Client: Which surface of the target does this nanobody cover? The target is a bacterial peptidase S24/S26A/S26B/S26C domain-containing protein.

Target sequence: MKLTIPFYLHKAGAGFPSPATDYIEEDVDLNVHLIKNVPATFIIRVQGKSMTDVGIYDGDLLVIDRSLKPKNFSTVVANVHDELVVKSFVRSKDGQFLTSGSKNIEDKIIIGDESEVFIWGVVTYVIHSTY

Starting nanobody: EVQLVESGGGLVQPGGSLRLSCAASGFTFSFYSMSWVRQAPGKGLEWIGRISLFGSTKYNPSLKSLVTISRDNSKNTLYLQMNSLRAEDTATYYCAKEPGSKDIEFIGEPNDTYWGQGTTVTVSS

Backbone model:
Amino acid sequence: MKLTIPFYLHKAGAGFPSPATDYIEEDVDLNVHLIKNVPATFIIRVQGKSMTDVGIYDGDLLVIDRSLKPKNFSTVVANVHDELVVKSFVRSKDGQFLTSGSKNIEDKIIIGDESEVFIWGVVTYVIHSTY
Amino acid sequence: EVQLVESGGGLVQPGGSLRLSCAASGFTFSFYSMSWVRQAPGKGLEWIGRISLFGSTKYNPSLKSLVTISRDNSKNTLYLQMNSLRAEDTATYYCAKEPGSKDIEFIGEPNDTYWGQGTTVTVSS
């Protein structure tokens, strides 16, 4: 079913708060906005707290696109020793690594030739309820 | 509805070989690790081994030389190859869908363990 929700754009004038007449009303279909490649897109729920340093909390929903190549510091879902886990991807001159955060973390996991460690998909959105 | 249907059981002579199949439906087969378990008459359940969603295998050390687990994701089918069978391998053999990884849950997929009805293998002269 198509569901569109009003999307209001605020056009900022030079240094002044915008009056209501400056808003531009559009409709947004969140499925179209969030999903660029439907056959490659998956939704998972996070369990656990290993990625809280990068803003991913227990119970969050992640939108994953398996058609994308990760960029440096992408959030990914990876296979690590027969378990799917959420990690940060880091590319350096010495190779490719997975970490639990976006900063220099001692628990690097090396993506190598013999490893059963590989990237399953790239996380494109985190949906976190604040209520 | 999750269904797991084992087949390929029957009577086999000692020293023989047998390949069991498990046809899966009602879930995305490629998202889940799968297991084989057996139960000899009057005995408890014995874990045989598992194959991860990406094809990595792990076996009960006491059975490792006798069994090989494989999967064909294009056919939604799990396999158990058994060789050099002995009378003590007489059992009902079950396939099982494992729960998802502990850190993630696929939305819209069944997350619990599910078992097949089993197929009986009898090793006898």

Consultant: It covers a patch made mostly of strands, with a hydrophobic area around target I44, L84 and W120. The binder's CDR3 pairs backbone to backbone with target I43, R45 and Q47, while CDR2 meets target D82 and CDR1 touches target F42. Numbering is sequential along each chain, with no antibody scheme. All structures and binding outcomes here are computed, not measured.

Client: Call the best design so far the baseline. Would a candidate with F31L and E105I be expected to bind less well than the baseline?

Consultant: No, better binding is predicted, and it becomes the baseline. In CDR1, L31 keeps the contact with target F42 and adds W120. In CDR3, I105 gives up a salt bridge to target R45 but retains the backbone hydrogen bond and rests against Q47. Binder K102 also gains a backbone hydrogen bond to target Q47, and binder F106 reaches target F42. Broader packing may explain the gain, though neither substitution is isolated.

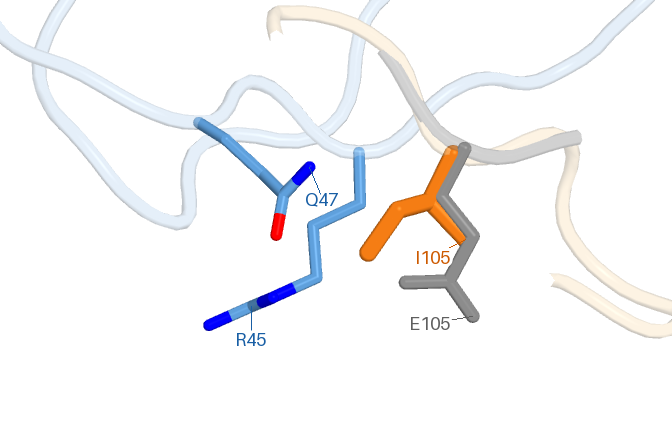
E105I beside target R45 and Q47, with the old side chain gray, the new one orange and target residues blue. Each close-up shows one of several predicted models, with close polar atoms joined by dashes; the text goes by what most predictions agree on, which may be fewer bonds.

Client: Could S56N and K102P cost the binder some of its predicted grip?

Consultant: No, the predicted grip tightens, and both are carried forward. In CDR2, N56 keeps serine's hydrogen bond to target D82 and adds packing there. In CDR3, P102 retains the backbone bond to target Q47 but loses one to E83. Proline restricts backbone motion and may steady the loop, but the benefit could come from either substitution.

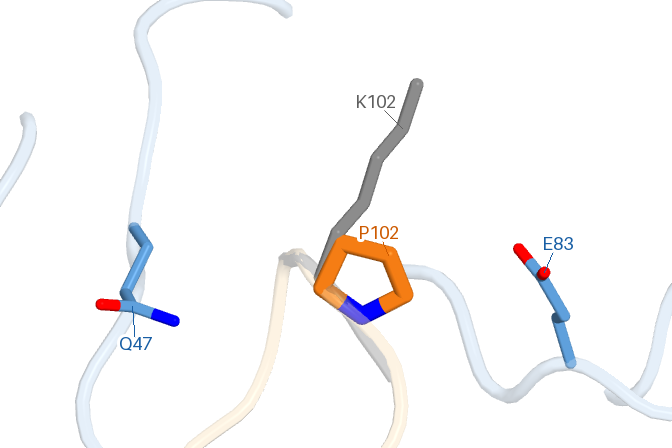
K102P with target Q47 and E83.

Client: Can you tell me whether reverting with I105E damages the interface?

Consultant: Binding is predicted to hold about level, so the baseline stays. Glutamate restores the salt bridge to target R45 but drops the packing on Q47, and binder P102 loses its bond to that glutamine. These effects may cancel, which suggests caution in crediting isoleucine for the earlier gain.

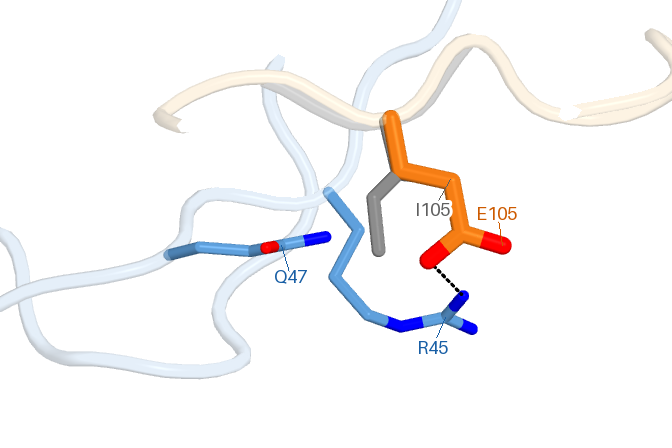
I105E with target R45 and Q47.

Client: Would D103E, I104V and I107V together be expected to weaken binding?

Consultant: No, better binding is expected, and this candidate becomes the baseline. The longer E103 keeps its backbone pairing with target Q47, and now lies against V85 and hydrogen-bonds to the backbone of V86. Binder P102 adds contact with target E83. Both valines touch less: V104 gives up target V77 and V86, and V107 gives up target L61. Glutamate's extra reach is a plausible cause, although all three CDR3 substitutions share the result.

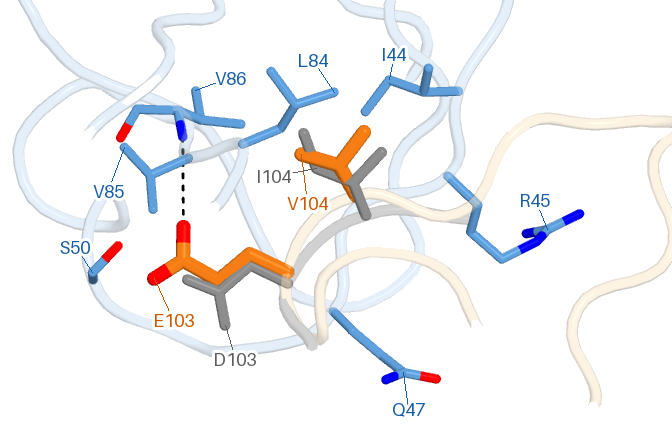
I104V and D103E among target I44, Q47, L84, V85 and V86.

Client: Could L53M loosen the binder's modelled hold?

Consultant: No, the modelled hold is firmer, and M53 joins the baseline. Leucine at this CDR2 position only grazes target L84, whereas methionine settles against it. The longer, flexible chain probably fits this hydrophobic spot better, even though binder L31 loses contact with target W120.

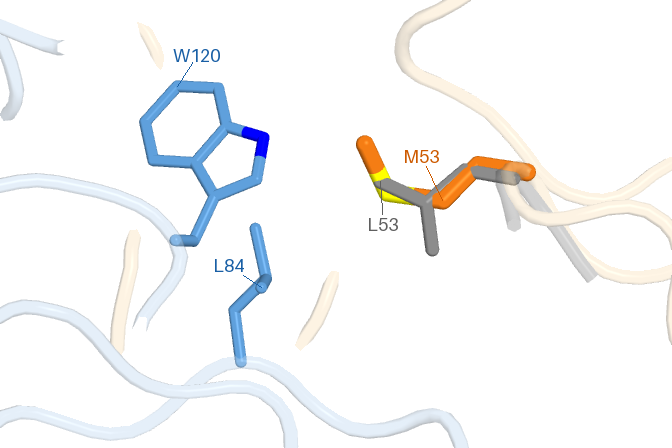
L53M near target L84 and W120.

Client: Would you be able to say whether I105Q with V107E harms the interface?

Consultant: Yes, predicted binding suffers, so neither is kept. Q105 trades packing on target R45 for packing and a hydrogen bond at Q47. E107 forms a salt bridge with target R45 and touches L61, but leaves I44. Binder N56 also loses its packing on target D82, and binder P102 its bond to target Q47. The new polar contacts may not repay the cost of taking those groups out of water.

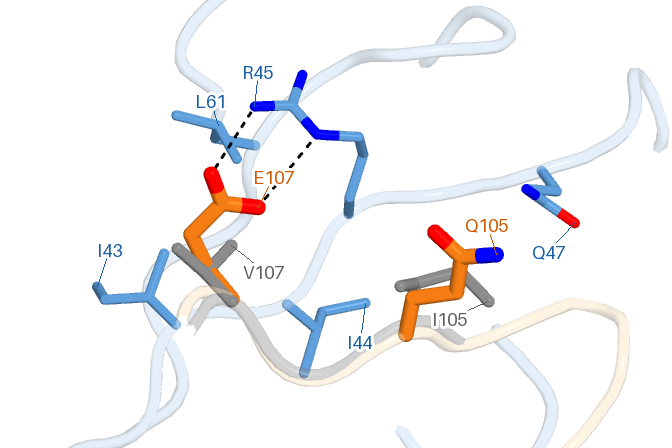
V107E and I105Q along target I43, I44, R45, Q47 and L61.

Client: Would a candidate with M53V, V104N and I105E be predicted to bind less well than the baseline?

Consultant: Yes, it is predicted to bind far less well, and the baseline stands. The candidate cannot be placed reliably on the target, so there are no new contacts to interpret. In the baseline, M53 touches target L84, and V104 sits among target I44, L84 and V85. Since I105E alone is about neutral on an earlier baseline, suspicion falls on shortening residue 53 or putting a polar asparagine in that hydrophobic site.

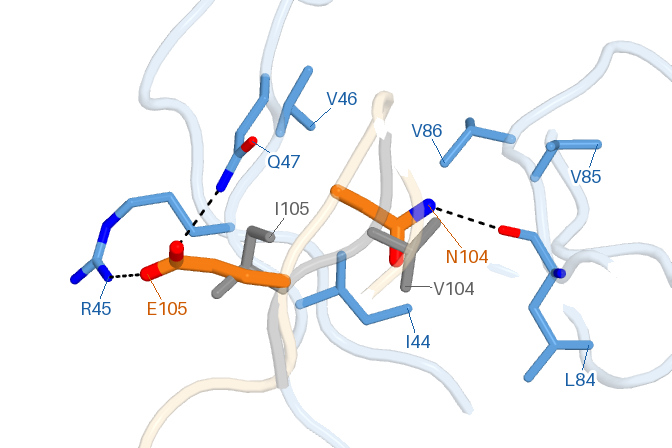
V104N and I105E with target I44, R45, Q47, L84 and V85.

Client: Could I105T alone cost some of the computed grip?

Consultant: Yes, the predicted grip loosens, and isoleucine stays. Threonine preserves the backbone bond to target R45 and adds a hydrogen bond to Q47, but no longer packs against R45. Binder P102 also loses its bond to target Q47. Unlike glutamate, threonine offers no salt bridge in exchange, which may be why it fares worse.

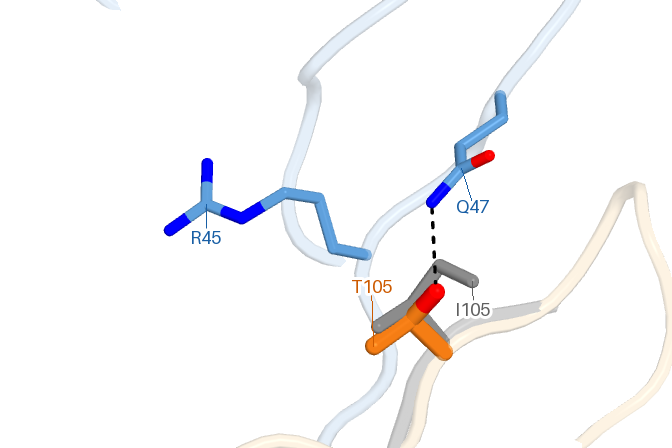
I105T beside target R45 and Q47.

Client: Can you tell me whether N56S, I105Q and V107E damage the interface?

Consultant: Yes, binding is expected to suffer, and the candidate is dropped. Q105 shifts its packing from target R45 to Q47, and E107 again gains the R45 salt bridge while leaving target I44. S56 scarcely reaches target D82, and binder S52 loses its hydrogen bond there, although binder R50 gains a salt bridge. Once more, added charge pairs seem not to make up for the losses.

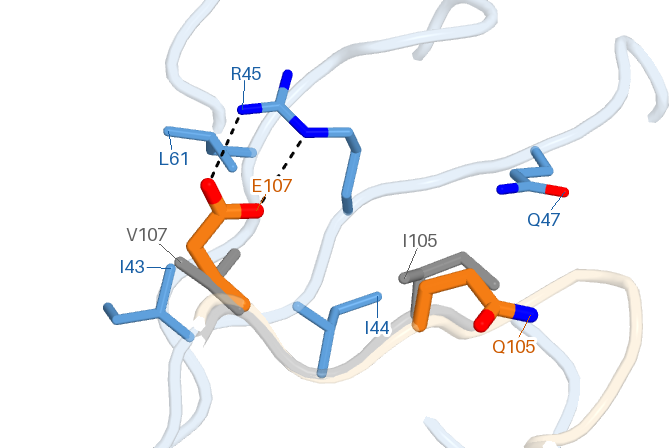
V107E and I105Q facing target I43, I44, R45, Q47 and L61.

Client: Is a candidate with L31V and E103K expected to bind less well?

Consultant: Yes, it is predicted to bind much less well, so the baseline remains. V31 still touches target F42. K103 keeps the backbone pairing with target Q47 but loses both V85 and the bond to the V86 backbone, while binder S52 and N56 lose contacts with target D82. Lysine's side chain cannot accept a hydrogen bond as glutamate's does, making it the likelier cause, though L31V may contribute.

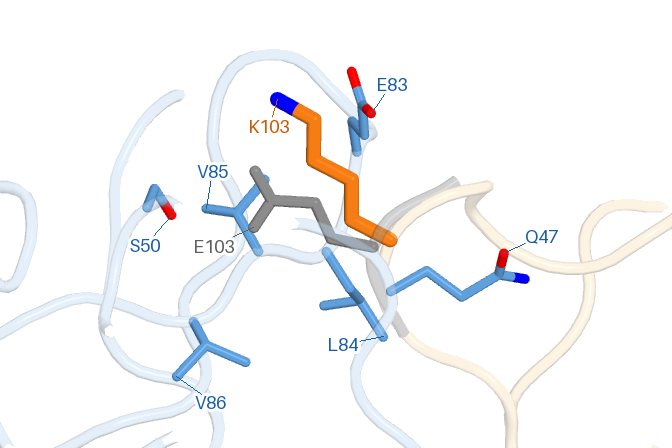
E103K near target Q47, S50, V85 and V86.

Client: Might S52T and P102T weaken the predicted hold on the target?

Consultant: Yes, the computed hold slackens, and neither is retained. In CDR2, T52 still touches target D82 but lacks serine's hydrogen bond, and binder N56 loses its contacts there too. T102 keeps the bond to target Q47 but loses proline's packing on E83, where binder S101 swaps packing for a hydrogen bond. The extra methyl at 52 may disturb the fit, or the loop may miss proline's stiffness.

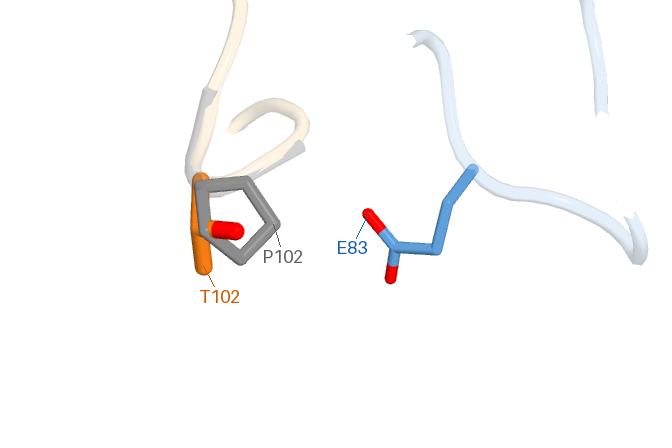
P102T beside target E83.

Client: Would you be able to tell me whether N56S, E103D and V107L hurt the interface?

Consultant: Yes, predicted binding suffers greatly, and the baseline stays. D103 keeps glutamate's charge but loses target V85 and the bond to the V86 backbone, suggesting that length matters. S56 hardly meets target D82, binder S52 loses its hydrogen bond there, and L107 leaves target I44. The effects of the substitutions cannot be separated.

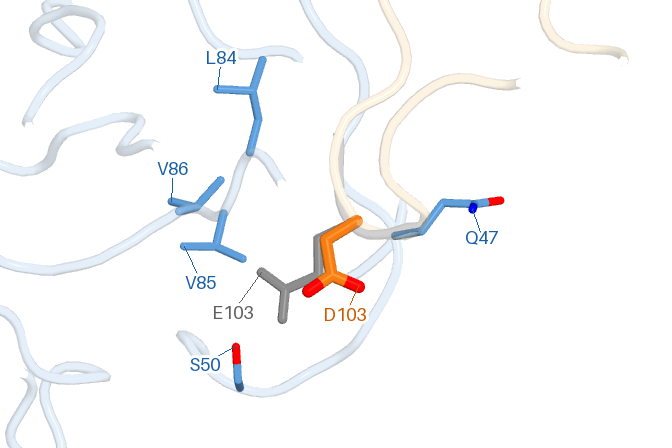
E103D near target Q47, S50, V85 and V86.

Client: Would a candidate with P102A and V107I be expected to bind less well than the baseline?

Consultant: Yes, modelled binding declines, leaving the baseline unchanged. A102 loses contact with target E83, while I107 adds target L61. Binder S101 and I105 gain contacts with target E83 and Q47, respectively, so the contacts alone do not explain the decline. A more flexible loop without proline is one possibility.

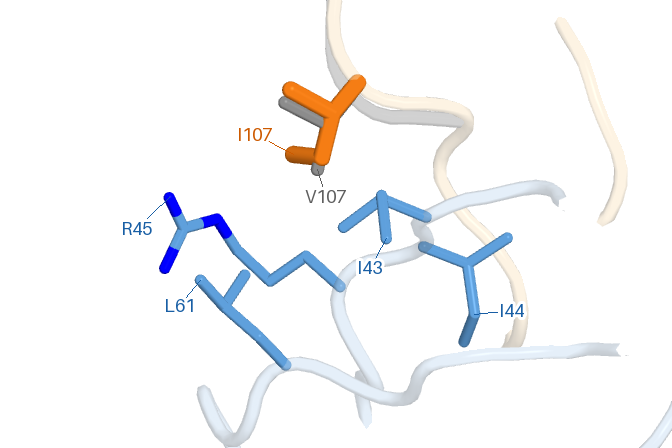
V107I among target I43, I44, R45 and L61.

Client: Could S101P, I105V and V107I cost the binder some of its modelled grip?

Consultant: Yes, the predicted grip loosens greatly, and none is carried forward. In CDR3, P101 still touches target L84, but loses serine's hydrogen bond to its backbone and the packing on E83. Binder E103 also loses its bond to target V86. V105 and I107 keep their contacts and add target Q47 and L61, respectively. That points tentatively to proline, which has neither a hydroxyl nor a backbone NH to donate a hydrogen bond.

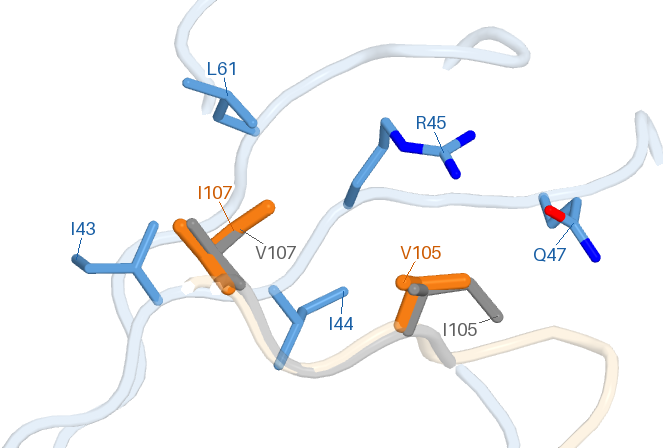
V107I and I105V along target I43, I44, R45, Q47 and L61.

Client: Can you say whether S101E, E103Y and F106A damage the interface?

Consultant: Yes, predicted binding suffers badly, and the candidate is dropped. No dependable bound arrangement emerges. In the baseline, F106 of CDR3 spans target F42, I44, L84 and W120, while binder S101 and E103 bond to the target backbone. Alanine is probably too small to fill that hydrophobic space, but any of the three substitutions may contribute.

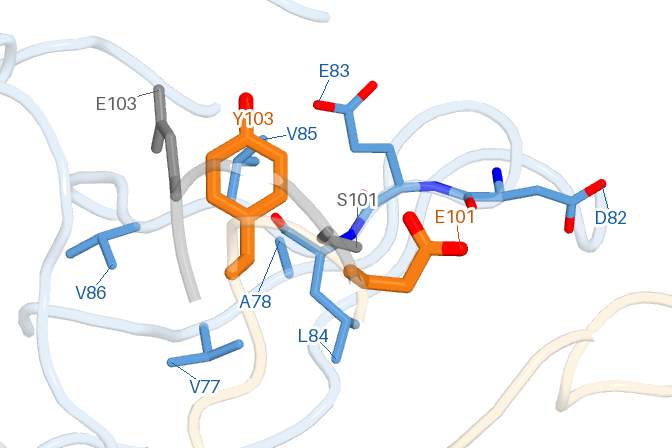
E103Y and S101E laid onto the earlier design's pose, near target E83, L84, V85 and V86.

Client: Would a candidate with F54P, E103Y and I105L be predicted to bind less well?

Consultant: Yes, it is expected to bind far less well, and none of its substitutions is kept. In CDR2, P54 retains only target F118, losing the ring's contacts with N79, L84 and W120. Y103 touches target V85 without bonding to V86, and L105 shifts its packing from target R45 to Q47. The lost aromatic coverage and hydrogen bond may both matter.

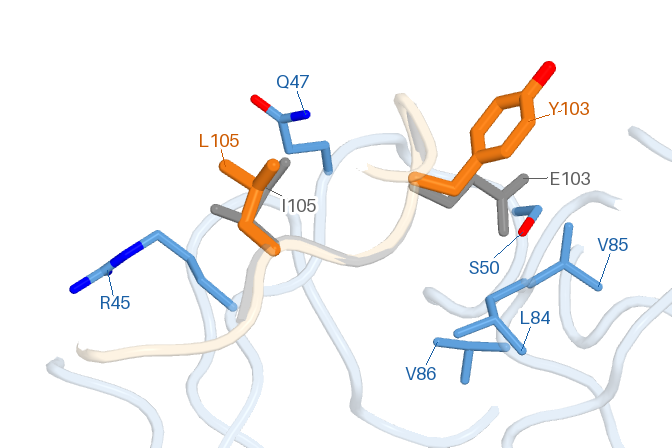
E103Y and I105L with target R45, Q47, V85 and V86.

Client: Could E103I alone loosen the predicted grip?

Consultant: Yes, the modelled grip loosens, so glutamate stays. Isoleucine keeps the backbone pairing with target Q47 and the packing on V85, but its side chain cannot hydrogen-bond to V86. Binder S101 and P102 also lose contacts with target E83 and Q47. Packing alone seems insufficient here.

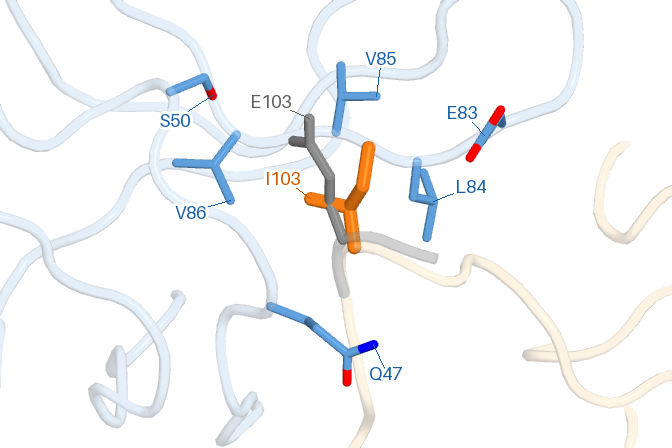
E103I near target Q47, E83, V85 and V86.

Client: Which design comes out best overall?

Consultant: The baseline reached with L53M, carrying F31L, L53M, S56N, K102P, D103E, I104V, E105I and I107V. It is predicted to bind far better than the start, with moderate confidence in the modelled interface.

Final sequence: EVQLVESGGGLVQPGGSLRLSCAASGFTFSLYSMSWVRQAPGKGLEWIGRISMFGNTKYNPSLKSLVTISRDNSKNTLYLQMNSLRAEDTATYYCAKEPGSPEVIFVGEPNDTYWGQGTTVTVSS

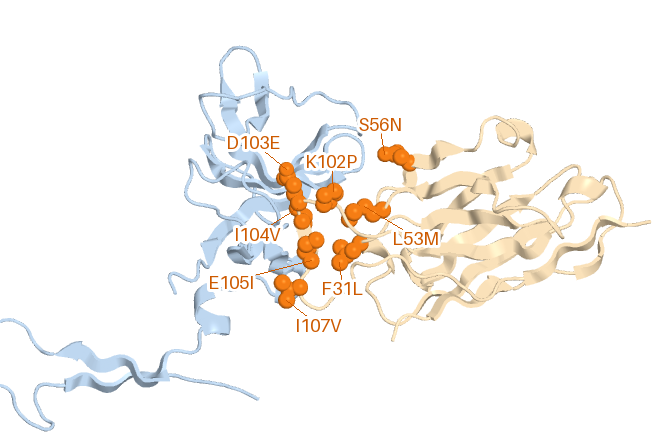
The final complex, with the target pale blue, the binder pale orange and side chains that differ from the start as orange spheres.

Client: What does this target want from a binder?

Consultant: The predictions favor a CDR3 paired with the backbone of target I43, R45 and Q47, with binder M53, F54, V104, F106 and V107 covering the hydrophobic patch. They favor serine at binder 101 and glutamate at 103 for bonding to the target backbone, proline at 102, and binder S52 and N56 around target D82. At binder 105, they prefer isoleucine or glutamate to threonine. They argue against replacing E103, removing the aromatic rings at 54 and 106, or putting polar groups at 104 and 107, though much of that evidence comes from combined substitutions.